# Variants of a minibinder against adenine phosphoribosyltransferase

The target is adenine phosphoribosyltransferase.

Target sequence: MNPHTILGGFLSYNHSNWTWRTYSNQMNTSSISLRFEYRRGIMFDAIQRLSASLKEAPVVWKGDYPYFIHPLTDGVPRLEADVFQAVVDLVFDSVDWSKIDLLLGIEAMGLPLTSSLSLRTGLPQVVARKRSYGLDGEIVIDQNTGYSKGSMYLNDINPGESIAIVDDVLSTGGTLDAVIKGVERAGASVTTIVAVVEKGPGLEMLKRKYPTIDISSIVRLTMDGAEVVLLDEVV

Starting minibinder sequence: DDPDQELRRRYLEDRERALLAAADAVGSGSGTEEQRIERRALRILLKRTRRQLENPDAGAEEFREILAER

A model of the two together, with the target as the first chain:
Amino acid sequence: MNPHTILGGFLSYNHSNWTWRTYSNQMNTSSISLRFEYRRGIMFDAIQRLSASLKEAPVVWKGDYPYFIHPLTDGVPRLEADVFQAVVDLVFDSVDWSKIDLLLGIEAMGLPLTSSLSLRTGLPQVVARKRSYGLDGEIVIDQNTGYSKGSMYLNDINPGESIAIVDDVLSTGGTLDAVIKGVERAGASVTTIVAVVEKGPGLEMLKRKYPTIDISSIVRLTMDGAEVVLLDEVV
Amino acid sequence: DDPDQELRRRYLEDRERALLAAADAVGSGSGTEEQRIERRALRILLKRTRRQLENPDAGAEEFREILAER
Repeated sequence: MNPHTILGGFLSYNHSNWTWRTYSNQMNTSSISLRFEYRRGIMFDAIQRLSASLKEAPVVWKGDYPYFIHPLTDGVPRLEADVFQAVVDLVFDSVDWSKIDLLLGIEAMGLPLTSSLSLRTGLPQVVARKRSYGLDGEIVIDQNTGYSKGSMYLNDINPGESIAIVDDVLSTGGTLDAVIKGVERAGASVTTIVAVVEKGPGLEMLKRKYPTIDISSIVRLTMDGAEVVLLDEVV
Repeated sequence: DDPDQELRRRYLEDRERALLAAADAVGSGSGTEEQRIERRALRILLKRTRRQLENPDAGAEEFREILAER
């Protein structure tokens, strides 16, 4: 079975073309309402799988501060393929790709997300790197906030391009704020931002600062002692 | 006007109404993890539906599948 069928459908190959088919088509159920309810169930299952994975994450204490360690945010421990598939599918469904020219991933843990989405969408990707290459037009992003230090470097962003940023975790929003400014200095614009995990005030701060950017998260959470707690969403 | 675009718009409006009704049925501010997950799923789908209503080109592959069933 093709791994891309996990969201309640499958790709089939017919006369040199790929066609997405849903189980409702295969089971002689063609109601738009039934198809929509099936897709809603698949979305629920994907969020449930991601949430369970996050709640199972190891927690490391630094003094009195608990930090969960998860493969999507930290690269360790191993990332199970079904968790990764769930996240990629959820992000894919969260973005209007028809308005996007370019994916931008932030080193390091944004990169698995943007690479998978590049393959899924057919869009190119660029990377906010921690290393300069000295190419013409390279943009330097200084991250001298109270929370992190270091520079990032943007390359090969063209004026007028519409960019989607996909990142693993959004906490304070400082890194994304700096990257947005770097994209603007290249003459391009950030159209949408999706963070897999929202943990802290940064998403709301960025929405206020950049009201034209479509900013969202897949899950919002906090720590209660060593426990990961999902926070409520308003629909 | 384009009949396919009119059909698409009606479909999306019906979907938005169904999602809002489902969100009302789940409620706000309470309690179980399953309810929190359902609200998040509904939020993602509702936001996607509203984007599709605003942009005729959004979700073109999905709508082509709907047309193929007819």

All structures and effects described here are computed predictions, not measurements, and real binding may differ.

## Helix 3 and the salt bridges of helix 2

The starting design serves as the template, the best design so far, until a variant improves on it. If the binder mutation E61→I were made, binding would probably be compromised. E61 lies in helix 3 and has no stable contact with the target, yet the isoleucine variant cannot be placed reliably in the complex. The contacts do not explain this loss, and E61 stays.

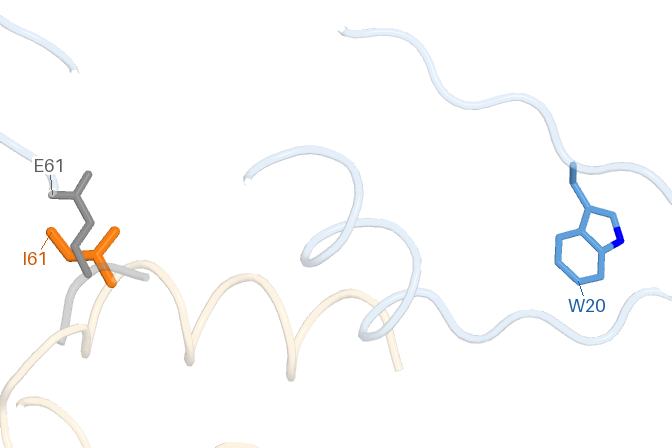
The E61→I site and target W20, with the old side chain in gray, the new one in orange and the target residue in blue. Each close-up shows one of several predicted models, with close polar atoms joined by dashes; the text goes by what most predictions agree on, which may be fewer bonds.

Relative to the template, E38→Y is predicted to make the interaction far weaker. In helix 2, binder E38 forms a salt bridge with target R40 and rests against target F44. Tyrosine could in principle pack with the phenylalanine, but it has no charge to offer the arginine. The variant's binding mode is uncertain, perhaps through the lost ion pair or the added bulk, and it is set aside.

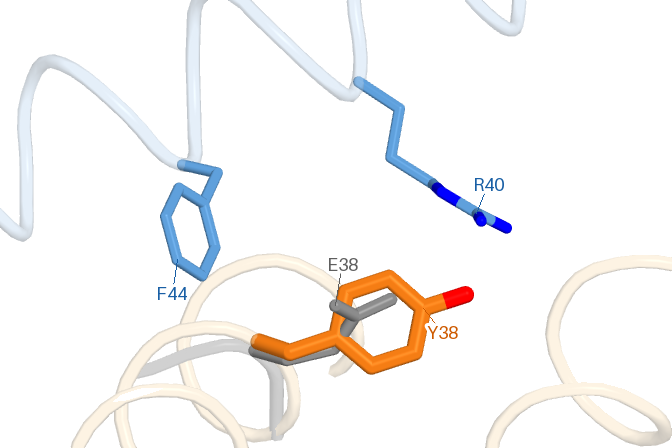
E38→Y overlaid on the template's pose, with target R40 and F44.

It seems that K47→Y, when placed in the template, is unfavorable to predicted binding. Binder K47 reaches from helix 2 to form a salt bridge with D214, on a strand of the target. A neutral ring cannot reproduce that pairing, which may be why no dependable arrangement of the two chains emerges. The lysine is retained.

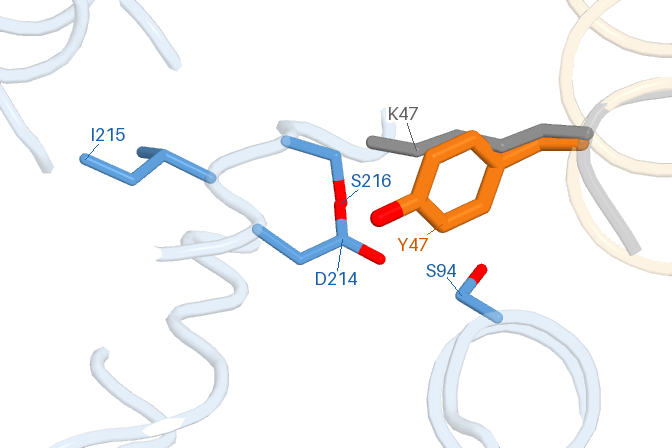
K47→Y superimposed on the template's pose, beside target S94, D214, I215 and S216.

With E33→R on the binder, computed affinity falls far below that of the template. E33, early in helix 2, lies against target K55 and forms a salt bridge with it. Reversing the charge would be expected to turn attraction into repulsion. The variant has no well-defined position on the target and is not carried forward.

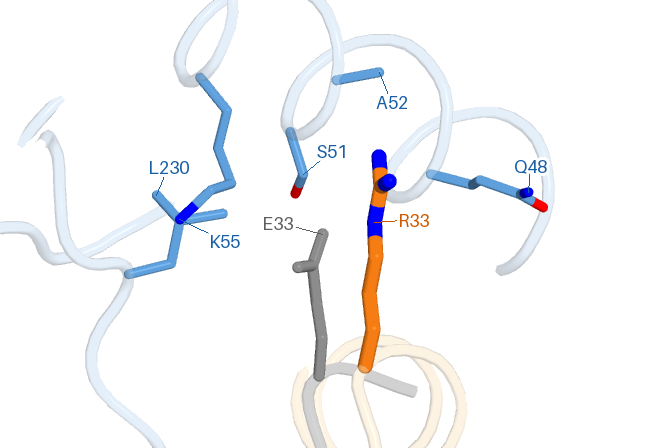
E33→R with target Q48, S51, A52, K55 and L230.

If I66→Q were introduced into helix 3, predicted binding would suffer. Binder I66 packs against target I32, in a loop, and target R35, in the adjoining helix. Glutamine plausibly gives up this nonpolar packing without an adequate replacement, although the complex is too uncertain to show what its amide does. The template is unchanged.

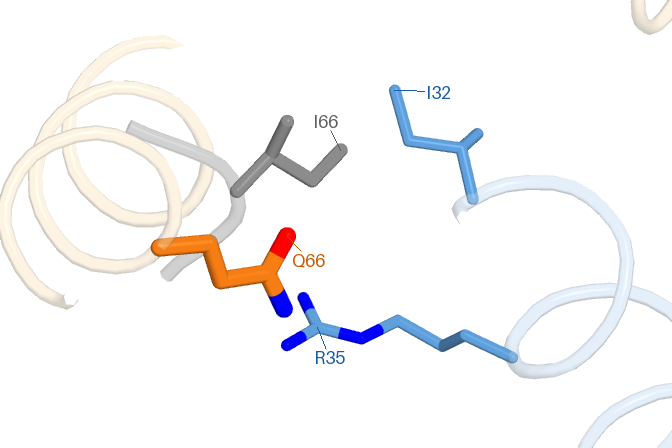
I66→Q laid onto the template's pose, near target I32 and R35.

## Contacts along helices 1 and 2

Compared with the template, R51→K makes the modelled interaction neither stronger nor weaker. Binder R51, late in helix 2, forms a salt bridge with target D214 and a hydrogen bond to the backbone of target S94. Lysine preserves the salt bridge but loses the hydrogen bond, suggesting that positive charge is the more important feature here. With nothing gained, the template keeps R51.

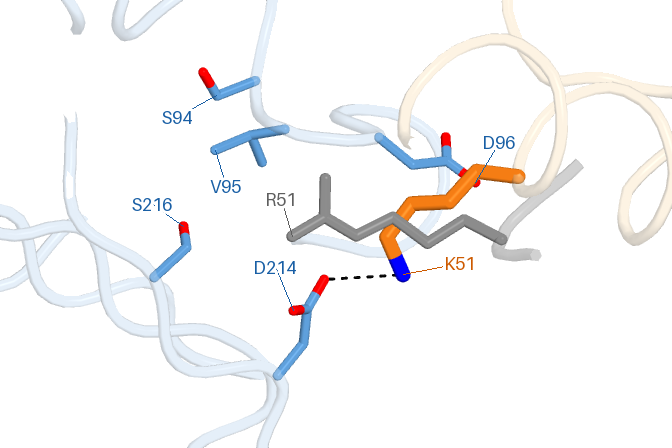
R51→K with target S94, V95, D96, D214 and S216.

The next step, Y11→F, appears inconsequential for predicted binding. Binder Y11, in helix 1, touches target I32, whereas phenylalanine makes no persistent contact. Elsewhere, the salt bridge between binder R48 and target D93 also disappears. Neither interaction seems essential in this setting, but the mutation offers no advantage and is not adopted.

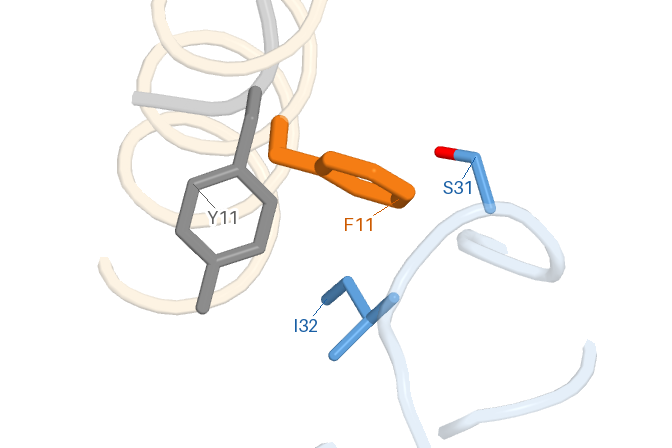
Y11→F beside target S31 and I32.

For the variant I37→R, expected affinity is greatly decreased relative to the template. Binder I37 projects from helix 2 onto F44, I47 and Q48, a largely hydrophobic patch on a target helix. Burying a long, charged side chain there would probably carry a heavy cost in lost hydration. No reliable complex is obtained, and isoleucine remains.

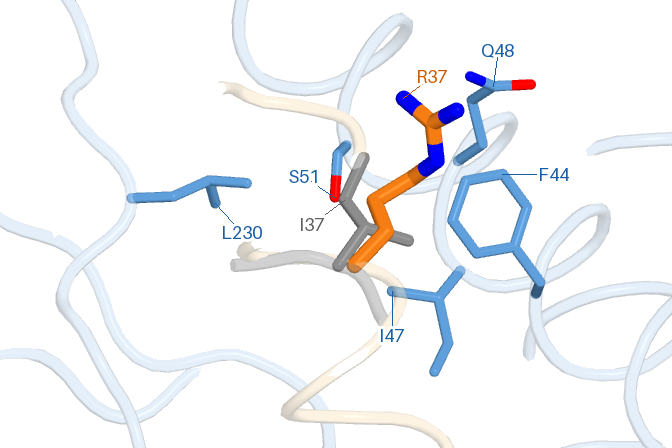
I37→R overlaid on the template's pose, among target F44, I47, Q48, S51 and L230.

Were R48→F made, binding would be expected to weaken. Binder R48, in helix 2, packs against target D93 and pairs with its charge, while also lying close to the positive target R39. Phenylalanine would remove that possible repulsion, yet the binder's placement becomes doubtful. Since the D93 salt bridge vanishes without evident cost in Y11→F, the trouble may lie in putting a rigid, nonpolar ring in charged surroundings. R48 is kept.

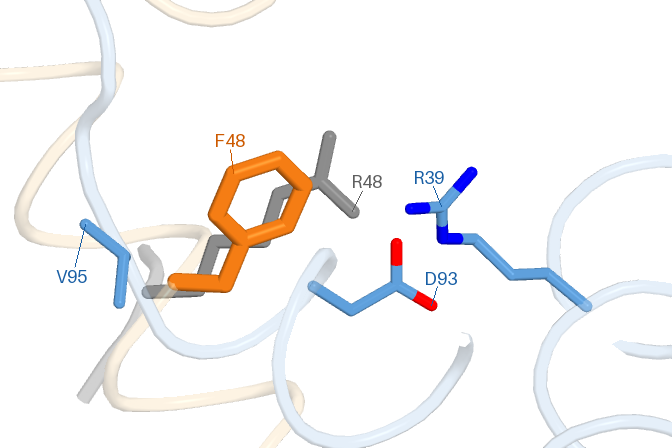
R48→F with target R39, D93 and V95.

## The start of helix 2 and the loop before helix 3

Against the template, E33→G makes the computed interaction much weaker. Glycine removes both the packing and the salt bridge between binder E33 and target K55, and the binding mode becomes unclear. Repulsion is thus not needed for a large loss at this position, though glycine's flexibility may also destabilize the helix. The mutation is discarded.

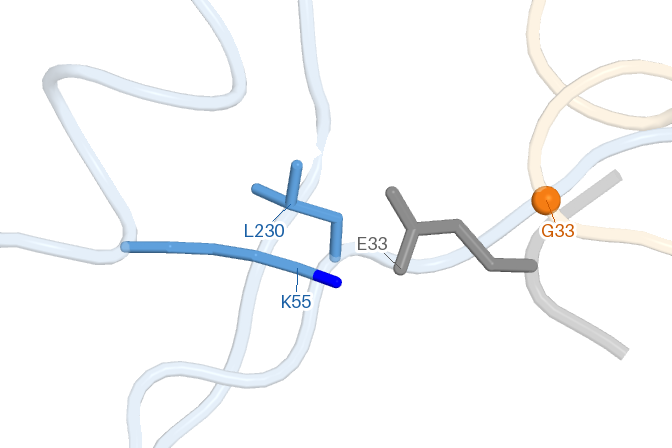
E33→G with target K55 and L230.

Placed in the template, E33→Y seems strongly unfavorable to predicted binding. Tyrosine has ample surface for packing against target K55 but lacks a negative charge, and the chains again find no trustworthy arrangement. Arginine, glycine and tyrosine differ widely, so the simplest inference is that all suffer from the missing carboxylate. The binder retains E33.

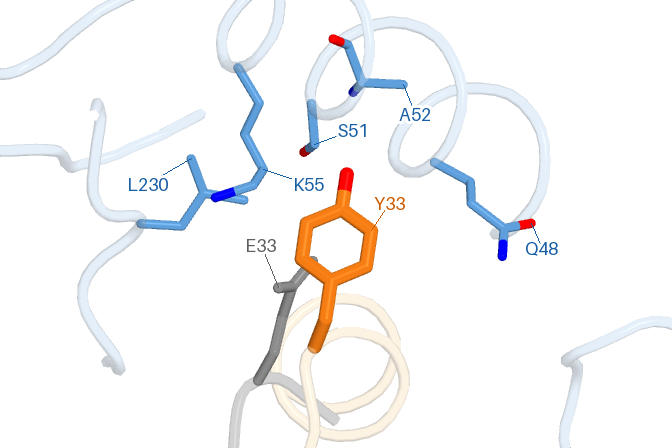
E33→Y with target Q48, S51, A52, K55 and L230.

With A58→R on the binder, modelled affinity drops sharply relative to the template. A58 sits in the loop between helices 2 and 3, where it only grazes target D96 and S98. Arginine might seem a natural partner for the aspartate, but the variant cannot be positioned with confidence. There may be too little room for so large a residue, although the light contacts of alanine do not establish this. A58 stays.

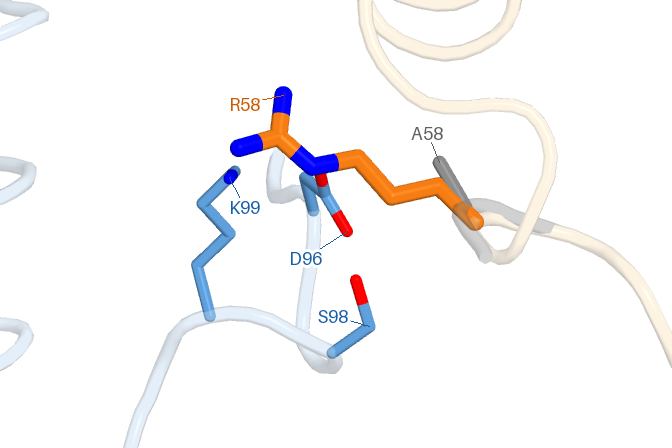
A58→R superimposed on the template's pose, near target D96, S98 and K99.

If I37→W were made, predicted binding would be impaired. Tryptophan preserves the hydrophobic character with which binder I37 meets target F44, I47 and Q48, and the loss is milder than with arginine. Even so, the geometry of the complex is uncertain, suggesting that this patch selects for size and shape as well. The starting design remains the template.

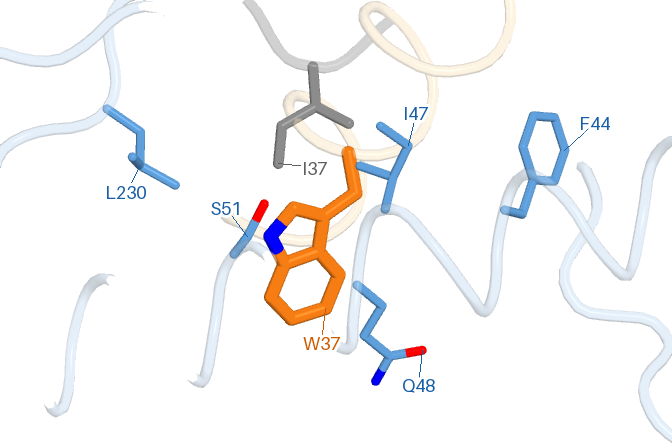
I37→W among target F44, I47, Q48, S51 and L230.

## Helix 3 and the target loop around I32

Relative to the template, F63→W is predicted to make the interaction stronger. Neither aromatic residue at this position in binder helix 3 holds a steady contact with the target, so the interface gives no direct explanation. The larger ring might alter how the binder's own helices pack, but this is conjecture. The W63 variant becomes the template.

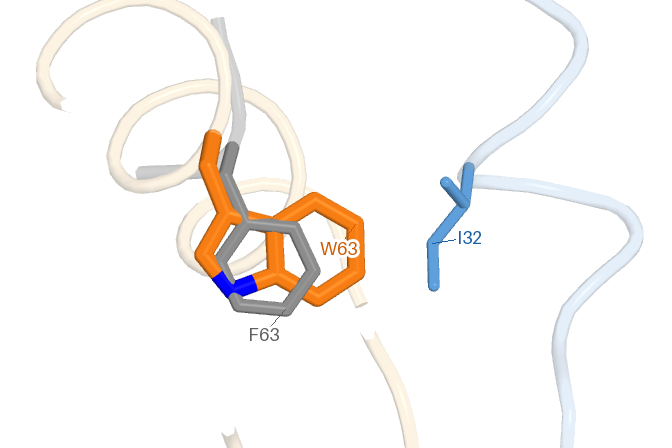
F63→W and target I32, with the previous binder laid onto the new pose.

It seems that I66→E, when placed in this new template, is favorable to computed binding. Here binder I66 packs only against target R35, and glutamate exchanges that contact for a hydrogen bond to target S33. The binder also shifts on the target, bringing its helix 1 residues D14 and A18 against target S31 and I32, respectively.

The contrast with I66→Q shows that losing the isoleucine need not be costly. A carboxylate is a stronger hydrogen bond acceptor than an amide and may better suit the neighborhood of the positive target R35. However, only the glutamate variant carries W63, so the difference cannot be assigned to charge alone. E66 joins W63 in the template.

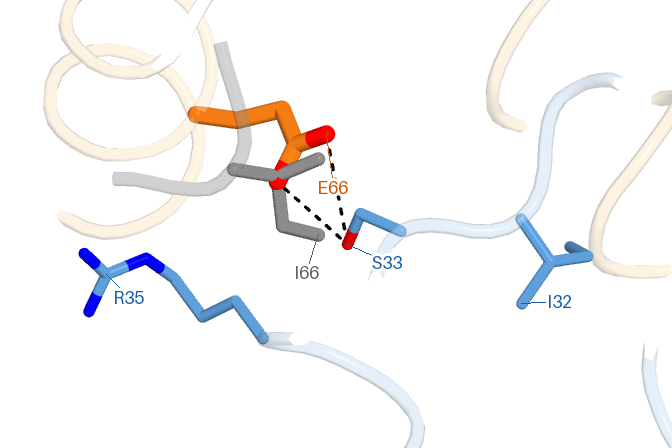
I66→E with target I32, S33 and R35.

## The central face of helix 2

For the variant I37→K, predicted affinity is far lower than that of the template. Binder I37 still lies against target F44, I47 and Q48, and with lysine in its place no credible binding mode is found. As with arginine, the likely cost is a charge forced onto a mostly nonpolar surface. Together with the tryptophan result, this points to a compact hydrophobic residue, and I37 is retained.

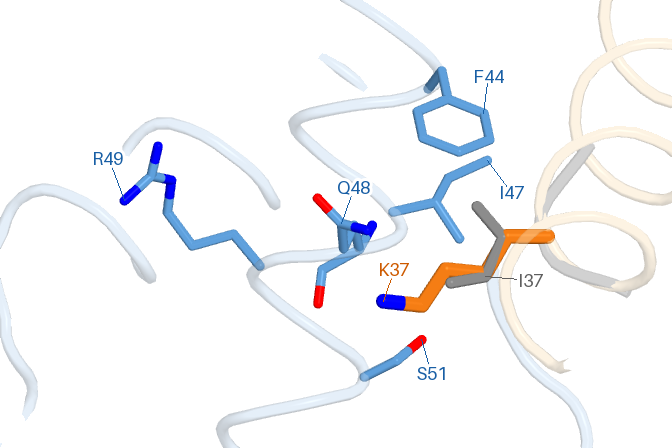
I37→K overlaid on the template's pose, with target F44, I47, Q48, R49 and S51.

If I44→K were made, binding would be expected to be severely compromised. Binder I44, two helical turns beyond I37, packs against target M43. Methionine offers nothing to compensate a buried ammonium group, which may explain why the variant has no reliable placement. The template keeps its isoleucine.

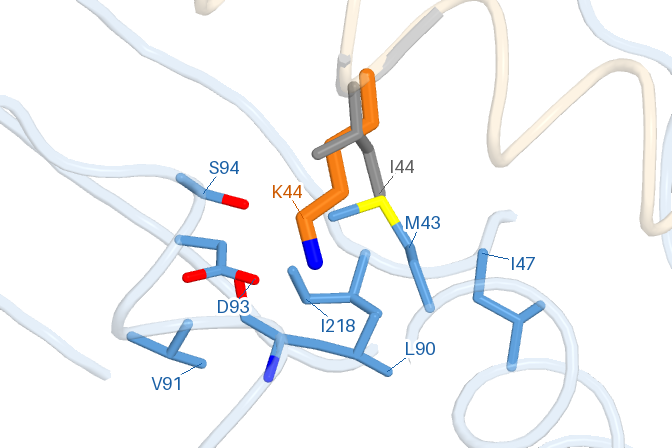
I44→K laid onto the template's pose, with target residues including M43, I47, L90 and I218.

Compared with the template, R40→I makes the predicted interaction stronger. Binder R40 is extensively engaged: it packs against target I47, I218 and E233, forms hydrogen bonds to the backbone of target S217 and I218, and makes a salt bridge with E233. It also lies near the like charge of target R220. Isoleucine retains only the packing against I47 and E233.

Other contacts change with it. Binder R43 gains a hydrogen bond to the backbone of target I218, binder I44 now packs against I218, and binder E33 gains a hydrogen bond to target S51, while binder R36 loses its packing against target D232. A plausible reading is that the smaller, neutral side chain relieves repulsion and lets helix 2 settle, with R43 taking over part of the former arginine's role. The mutation is carried forward.

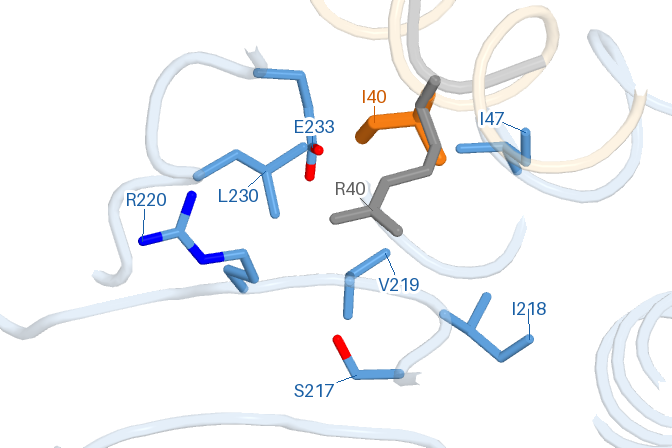
Binder R40→I with target residues including I47, S217, I218, R220 and E233.

## The interface as a whole

The best design combines R40→I, F63→W and I66→E. It is predicted to bind far better than the starting design, and its interface is modelled with confidence.

Final sequence: DDPDQELRRRYLEDRERALLAAADAVGSGSGTEEQRIERIALRILLKRTRRQLENPDAGAEEWREELAER

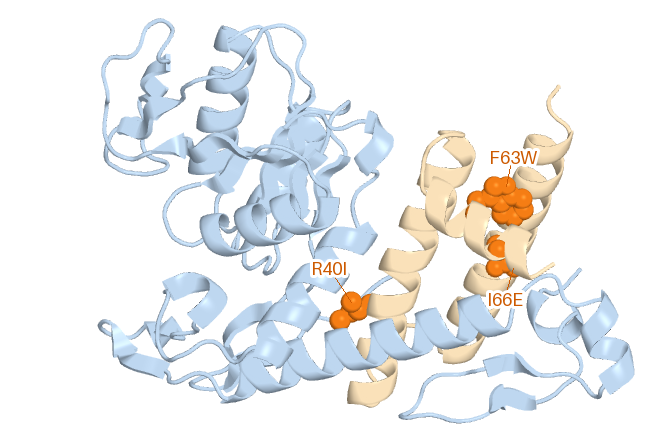
The whole final complex, with the target in pale blue, the binder in pale orange and the side chains that differ from the start as orange spheres.

The predictions favor a binder whose helix 2 presents compact hydrophobic side chains to the target helix bearing M43, F44 and I47. Isoleucines at binder positions 37, 40 and 44 fill this role, accompanied by A41 and L45. Around them, complementary charges are preferred: glutamates at binder positions 33 and 38 for target K55 and R40, and basic residues at 47 and 51 for target D214, with either lysine or arginine serving at 51. In helix 3, the favored pair is tryptophan at 63, for reasons the contacts leave open, and glutamate at 66, facing target S33.

The predictions disfavor positive charge at binder positions 37 and 44, a bulky ring at 37, loss of the carboxylate at 33, and aromatic replacements for E38, K47 or R48. Peripheral positions also call for care, since arginine at 58, isoleucine at 61 and glutamine at 66 each lower the expected affinity of the starting design.